# Side-chain replacements in an antibody Fv modelled against a cupin domain

The target was the Cupin 2 conserved barrel domain-containing protein of Dictyobacter alpinus.

Target sequence: MVEELKASDQSEAQLPHYMTLSDALALAQFEDTKPHVQLISEKDDVRVVLFSFKAGQRLRDHHTSHCIIVQSVQGDLVFSTSDCTARLRPGMVLQLDAHVVHGVVAQTDAIMLLMML

Starting Fv, with heavy (HC) and light (LC) chains each numbered sequentially: VH: DVQLQESGPSLVKPSQTLSLTCSVTGDSDIINEFSWIRKFPGNRLEYMGYVNEYLRIYYNPSLKSRISITRDTSKNQYYLDLNSVTTEDTATYYCANLGLEYWGQGTLVTVSA VL: DIVLTQSPATLSVTPGNSVSLSCRASQSVRKFVHWYQQKSHESPRLLIKYATRRESGIPSRFSGSGSGTDFTLSINSVETEDFGMYFCQQDYDDQMTFGGGTKLEIK

The predicted pose of the binder on its target:
Amino acid sequence: MVEELKASDQSEAQLPHYMTLSDALALAQFEDTKPHVQLISEKDDVRVVLFSFKAGQRLRDHHTSHCIIVQSVQGDLVFSTSDCTARLRPGMVLQLDAHVVHGVVAQTDAIMLLMML
Amino acid sequence: DVQLQESGPSLVKPSQTLSLTCSVTGDSDIINEFSWIRKFPGNRLEYMGYVNEYLRIYYNPSLKSRISITRDTSKNQYYLDLNSVTTEDTATYYCANLGLEYWGQGTLVTVSA
Amino acid sequence: DIVLTQSPATLSVTPGNSVSLSCRASQSVRKFVHWYQQKSHESPRLLIKYATRRESGIPSRFSGSGSGTDFTLSINSVETEDFGMYFCQQDYDDQMTFGGGTKLEIK
Repeated sequence: MVEELKASDQSEAQLPHYMTLSDALALAQFEDTKPHVQLISEKDDVRVVLFSFKAGQRLRDHHTSHCIIVQSVQGDLVFSTSDCTARLRPGMVLQLDAHVVHGVVAQTDAIMLLMML
Repeated sequence: DVQLQESGPSLVKPSQTLSLTCSVTGDSDIINEFSWIRKFPGNRLEYMGYVNEYLRIYYNPSLKSRISITRDTSKNQYYLDLNSVTTEDTATYYCANLGLEYWGQGTLVTVSA
Repeated sequence: DIVLTQSPATLSVTPGNSVSLSCRASQSVRKFVHWYQQKSHESPRLLIKYATRRESGIPSRFSGSGSGTDFTLSINSVETEDFGMYFCQQDYDDQMTFGGGTKLEIK
């Protein structure tokens, strides 16, 4: 009964509450004057955020009290700390400890996924 | 260059809600994160709360559930609501970016019967 | 919460002399202390970030030092425009806090 109704019409898939699914490339929105930032999900103290940069846009140096994991979904970014710069190409994953000051500059239009743990 | 400006009432009665707006203009690479700070008579500064670069909201525990910080990025505006004010909430209120590099000019709010 | 204690509360100085202002944290904040100047009827102005980094446009007579719990703002050869309030602030913890301030006044 339930599966037939879901398959027939208005069958917009509803995910169970234990699951969130997002298409980062479809969600990306770019702004002319600043990086676009949007919350993807927040659950159990894990925050997932999507950044969309036009080339040359940046996040200024900052830090948090949380570990972060960062991935380029599309485009190239430069990730910097006081001691290091790293190029973040699509598919590369960067993990940063809490209390490390860092900044990001988009080298191309870029879509960056960030998870704050 | 970046400019921040606070606007809202200069006089609020006890038990009412204080509502302030921060408007941001100019070079905008900082307008995704912001802070509210106030200075009491006697030069004591208090960090009221902030929204960080990852959209996480933090409120000073001393303000408990009285404070609400929100934003409208389409208008480049950031908002402070402080409920149930008393005369002890009389202060100059500032908005700033999270790193406190850029500050508004401040607005004096007096809470008086 | 992390308490920042500034001393002295008031410091009187003749222009041309040098001074040091103290900020002590109740626990280690590593280098996450920042210094601000506030003159009468003005907004605070960031001077030093991360204990030692002078911000753009800040005169070289201002310098910061320290880490952990003890921090110092130094002003070499104080000028008349330097008088006012000085605050330290920490953002190591989510509950960001300010020190009580030091008033720098003309002797």

All structures and binding effects described here were computed, and none was measured.

## The contacts with target T33, K34, H62 and H63

The first round combined HC S28→A and HC E53→D, where the serine had hydrogen-bonded to target T33 and the glutamate had rested against target H62. The predicted effect on binding was a loss relative to the reference, the best design so far and at this point the starting Fv. A28 lay against target T33 and K34 without the hydrogen bonds, and the shorter D53 only grazed H62 and its surroundings. Either the missing hydroxyl or the reduced reach could have been responsible.

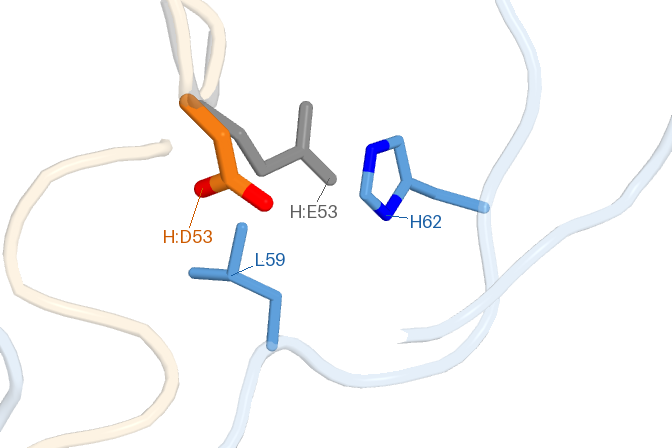
HC E53→D near target L59 and H62, with the old side chain in gray, the new one in orange and target residues in blue. Here and below, any dashes link polar atoms that lie close in one sampled model; a bond that most other predictions lack is treated as absent in the text.

The second round paired HC I31→A with LC D91→S. The isoleucine had leaned on target K34, while the aspartate had lain against target H63 and hydrogen-bonded to it through side chain and backbone. Carrying these replacements, the binder was expected to attach about as firmly as before, and the reference stood. A31 scarcely reached K34, and S91 kept only the backbone bond. The original side chains may have contributed little, or a new salt bridge from HC D29 to target R60 may have compensated.

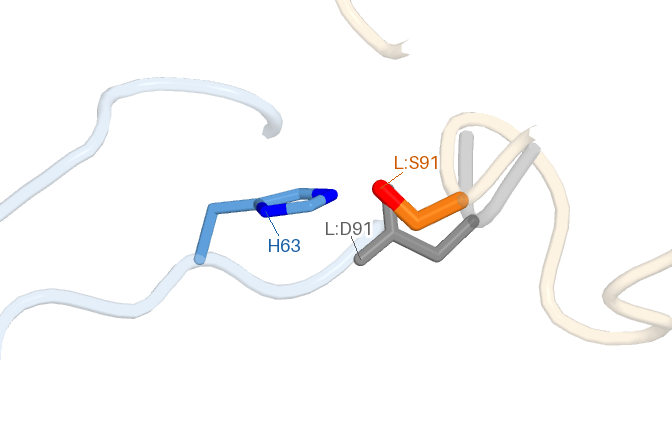
LC D91→S beside target H63.

## CDR-H2 and the target's strands

The third round tested HC N52→V, at a residue that had only brushed target T64 and M116. The modelled affinity fell. The valine made no steady contact and the pose shifted, so that HC E53 left target H62, while HC Y54 lost target F51 and its backbone bond to target R47. The asparagine may therefore have served to shape the loop, a role that a branched, nonpolar side chain would fill poorly.

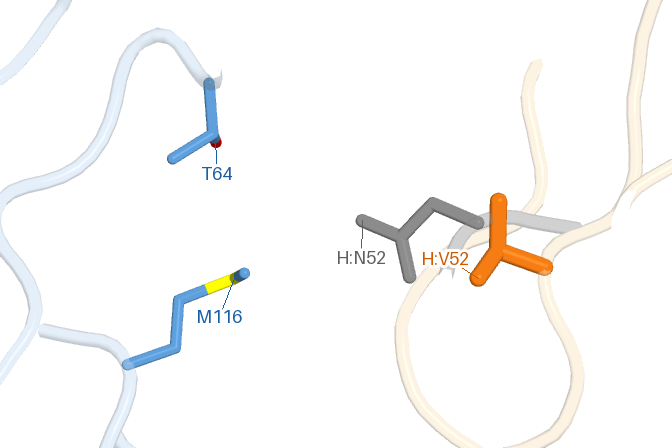
HC N52→V with target T64 and M116.

The fourth round introduced HC L55→F and LC Y92→A. The leucine had covered target V37, Q38 and L39, with a backbone bond to target R47, and the tyrosine had lain against target H99, also with a backbone bond. With this pair in place, predicted binding dropped. F55 preserved the leucine's contacts, but A92 hardly met H99. Elsewhere, HC Y54 lost its bond to target H102, LC D91 loosened from target H63, and HC R56 came close to the like-charged R47. Removal of the tyrosine ring was a plausible cause, although the bulkier phenylalanine could also have disturbed the fit.

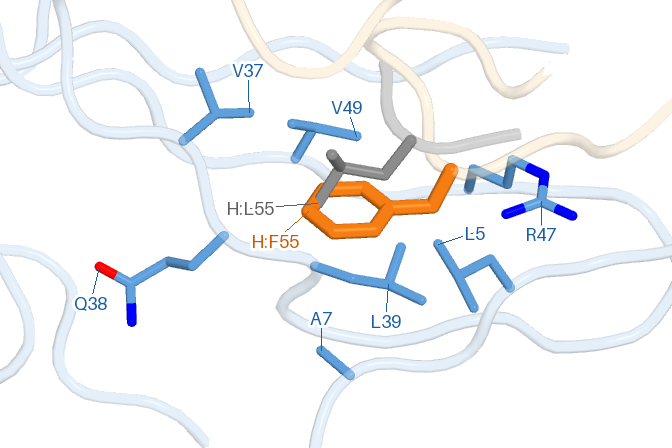
HC L55→F among target residues including V37, Q38, L39 and R47.

In the fifth round, HC L55→E alone altered the same leucine over target V37, Q38 and L39. The computed outlook for binding was negative. The glutamate held no steady contact, and HC Y54 again lost its bond to target H102. This largely nonpolar patch probably offered a carboxylate nothing to repay the cost of shedding water.

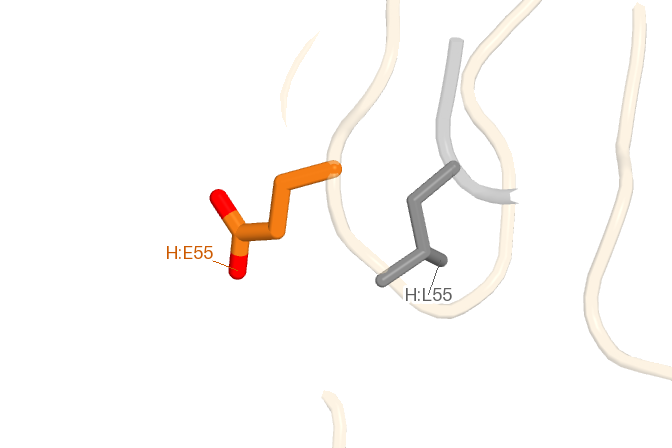
HC L55→E, with the old binder laid onto the new pose and no target residue close enough to be drawn.

The sixth round made HC R56→Q, where the arginine had lain along target R47 and M116. The prediction for binding was essentially no change, and the arginine was retained. Glutamine kept the same partners, which suggested that the contact depended more on a long side chain than on positive charge.

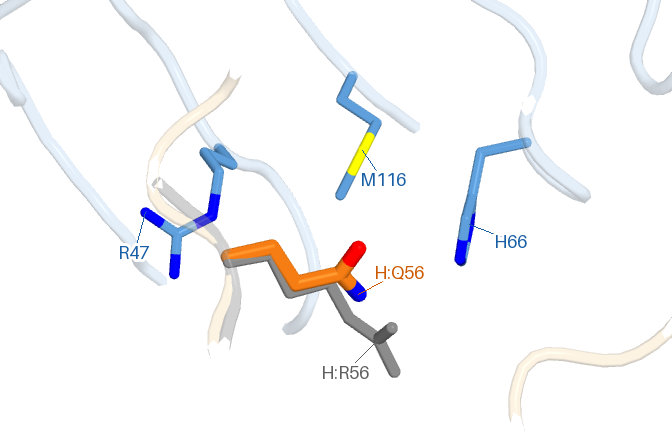
HC R56→Q with target R47, H66 and M116.

The seventh round joined HC Y54→R to LC Y92→S. Y54 had nestled among target F51, T64, L114 and M116, hydrogen-bonding to target H62 and H102 and, through its backbone, to R47; Y92 had engaged target H99. Carrying these replacements, the binder was predicted to hold less firmly. R54 retained only L114 and the backbone bond, and S92 made just glancing contact with target S65 and H99. A flexible cation seemed a poor substitute in a site lined with hydrophobic residues and histidines, though the two replacements could not be weighed separately.

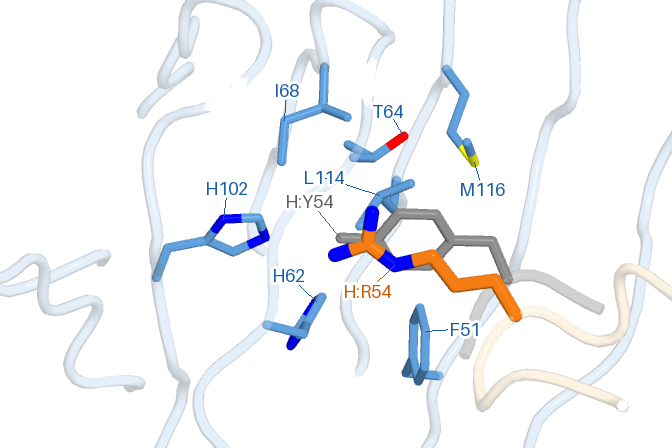
HC Y54→R amid target F51, H62, T64, I68, H102, L114 and M116.

## The target loops bearing R60 and H99

The eighth round examined HC E101→D, at a CDR-H3 glutamate that had formed a salt bridge with target R60. The computed affinity rose, and this design became the reference. Aspartate kept the bridge, while HC Y54 gained contact with target V49 and LC D94 gained a hydrogen bond to target H66. The shorter acid may have held the same charge pair with less flexibility and allowed the other loops to settle.

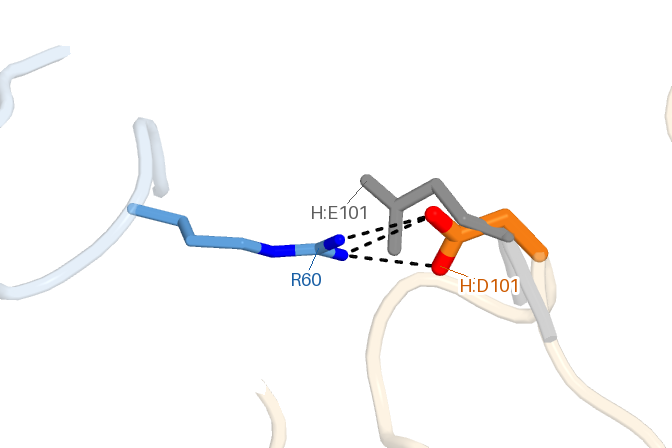
HC E101→D beside target R60.

In the ninth round, LC R30→E reversed the charge of a residue that had lightly touched target A98 and H99. With it in place, modelled binding stayed about level, and the replacement was not kept. The glutamate merely brushed H99, consistent with a peripheral position where charge mattered little.

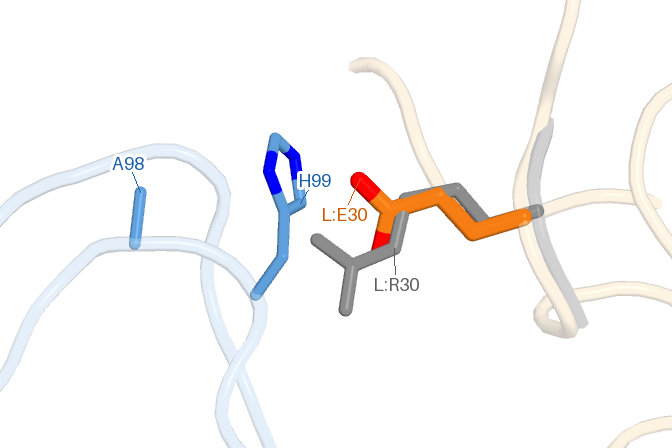
LC R30→E near target A98 and H99.

The tenth round combined HC G99→S and LC R53→K, at positions that had lacked steady target contacts. The predicted outlook was neutral, leaving the reference unchanged. The serine just reached target R60 and the lysine remained uninvolved, so apparently neither added a useful interaction.

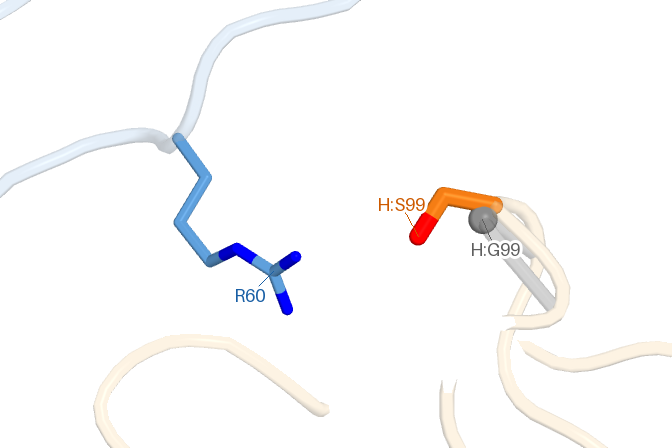
HC G99→S near target R60.

The eleventh round brought LC R30→L together with LC F32→L. The arginine had skirted target A98 and H99, and the phenylalanine had spanned target H63, H99 and V101. The binding prediction was a loss. L30 settled against H99, but L32 reached only H63 and H99, and hydrogen bonds from HC N76 to target K34 and from LC D94 to target H66 disappeared. Since position 30 had tolerated charge reversal, the likelier cause was the loss of a flat ring suited to the histidines.

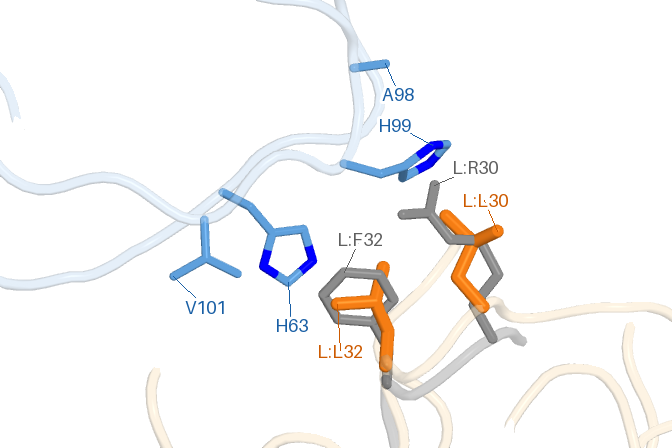
LC F32→L and LC R30→L with target H63, A98, H99 and V101.

The twelfth round paired HC D29→N with LC F32→W. The aspartate had formed a salt bridge with target R58 and rested on R60, while the phenylalanine had covered target H63, H99 and V101. Carrying this pair, the binder was expected to attach far less firmly. The neutral N29 lost the bridge and only skimmed the nearby surface, whereas W32 kept the ring's partners; HC Y54 also lost target V49. Removing an acid beside two arginines offered the clearer explanation, but strain from the larger tryptophan could not be excluded.

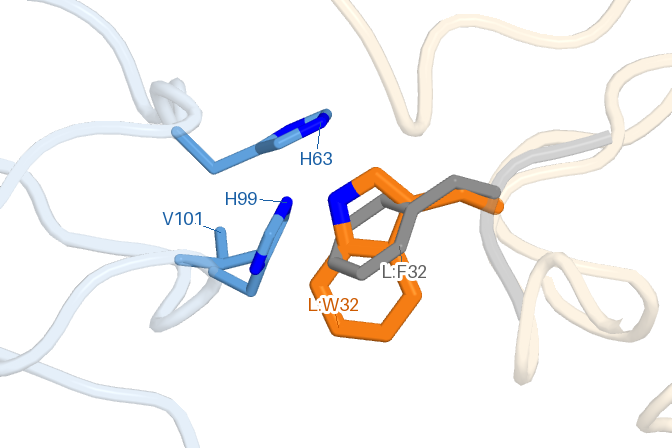
LC F32→W with target H63, H99 and V101.

## Positions in and around the CDR1 and CDR2 loops

The thirteenth round combined HC E53→Y, at the residue resting against target H62, with LC R53→K, at one without steady contact. The predicted affinity increased, and both replacements entered the new reference. Y53 still lay against H62, HC D29 gained a salt bridge to target R60, and the backbone of HC I31 bonded to target K34. K53 again had no steady partner and had been part of a neutral pair earlier, so the tyrosine was the probable, though unisolated, contributor. Its ring may have offered the histidine a broader surface than either acid had.

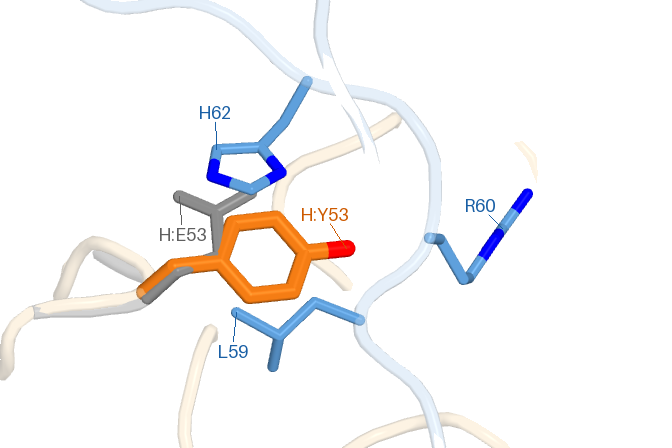
HC E53→Y with target L59, R60 and H62.

The fourteenth round introduced HC F34→G and LC R30→E. The phenylalanine had made no steady target contact, and the arginine had grazed target A98 and H99. With these in place, computed binding declined. G34 likewise lacked contact, E30 brushed H99, and the backbone bond from HC I31 to target K34 was lost. Because R30→E alone had been neutral on an earlier reference, the glycine was the likelier cause, perhaps by removing internal support for CDR-H1.

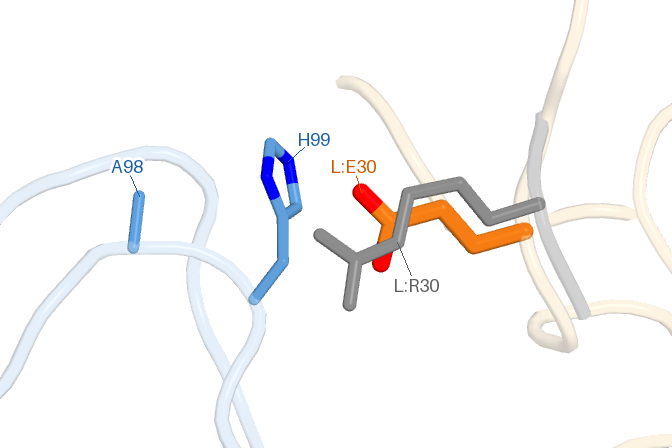
LC R30→E with target A98 and H99.

The fifteenth round made LC F32→L and LC Y50→L, replacing rings that had lain, respectively, against target H63 and H99 and against target V101. The modelled outlook for binding was negative. The leucines kept the same partners, so the contacts did not explain the decline. Smaller, nonplanar side chains may simply have covered them less well.

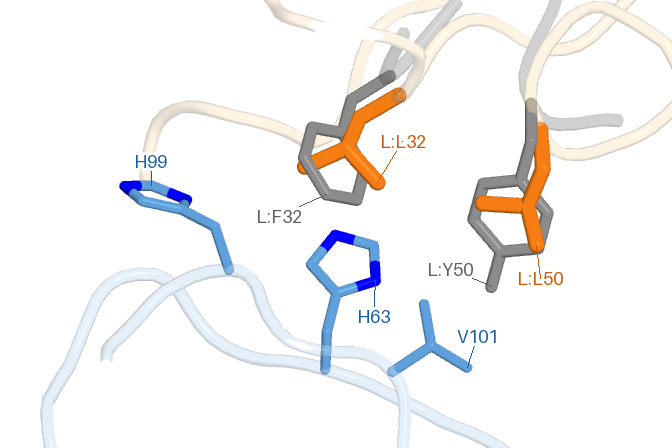
LC F32→L and LC Y50→L with target H63, H99 and V101.

The sixteenth round joined HC L55→F, over target V37, Q38 and L39, to LC R30→K, at the edge of target A98 and H99. The predicted effect on binding was a large loss. F55 kept the leucine's partners and K30 had no steady contact. Nearby, HC Y54 lost target V49 and F51, HC Y53 moved against F51, and HC I31 traded its bond to target K34 for contacts with V37 and L59. Together with the fourth round, this suggested that phenylalanine crowded the neighbouring residues, although it was never tested alone.

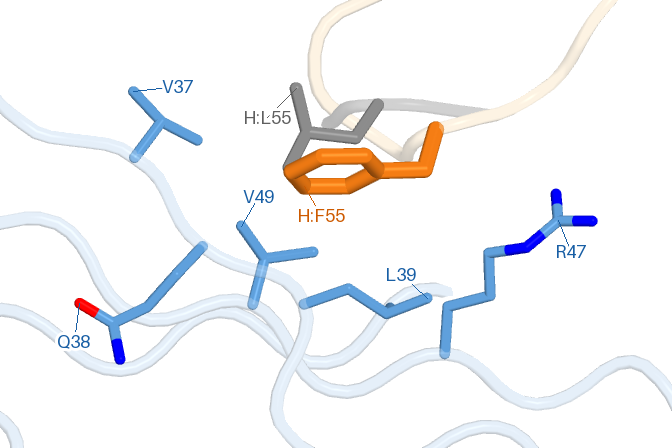
HC L55→F with target V37, Q38, L39, R47 and V49.

## The resulting interface

The best design overall came from the thirteenth round and carried HC E53→Y, HC E101→D and LC R53→K. It was predicted to bind far better than the starting Fv, with a confidently modelled interface.

Final sequence: VH: DVQLQESGPSLVKPSQTLSLTCSVTGDSDIINEFSWIRKFPGNRLEYMGYVNYYLRIYYNPSLKSRISITRDTSKNQYYLDLNSVTTEDTATYYCANLGLDYWGQGTLVTVSA VL: DIVLTQSPATLSVTPGNSVSLSCRASQSVRKFVHWYQQKSHESPRLLIKYATKRESGIPSRFSGSGSGTDFTLSINSVETEDFGMYFCQQDYDDQMTFGGGTKLEIK

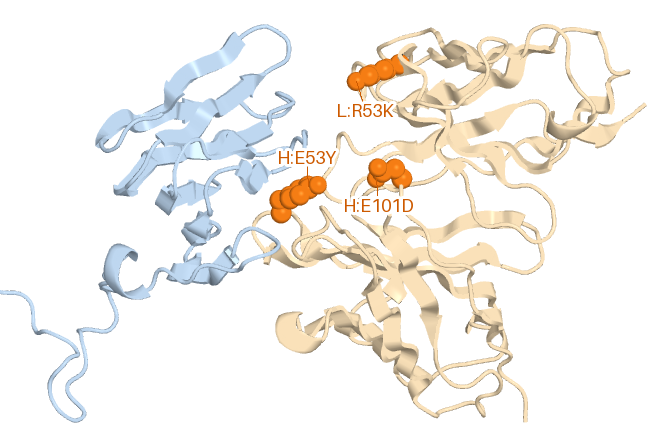
The whole final complex, with the target in pale blue, the binder in pale orange and side chains that differ from the start as orange spheres.

The predictions favored an interface centred on CDR-H2, with tyrosine at HC 53 against target H62, tyrosine at HC 54 reaching target V49, F51, L114, M116 and the histidines H62 and H102, and leucine at HC 55 over target V37 to L39. They also favored acids facing target R60, namely aspartate at HC 29 and HC 101. On the light chain, they supported keeping F32, Y50 and Y92 against target H63, H99 and V101, although that evidence came from paired replacements. LC D94 and HC Y58 added hydrogen bonds to target H66 but were not varied.

HC 31, HC 56, LC 30 and LC 91 appeared more tolerant. The predictions argued against valine at HC 52 and an acid at HC 55 and, less directly, against a larger ring at HC 55, neutralizing HC D29, and stripping out aromatic side chains, even one such as HC F34 that had no steady contact with the target.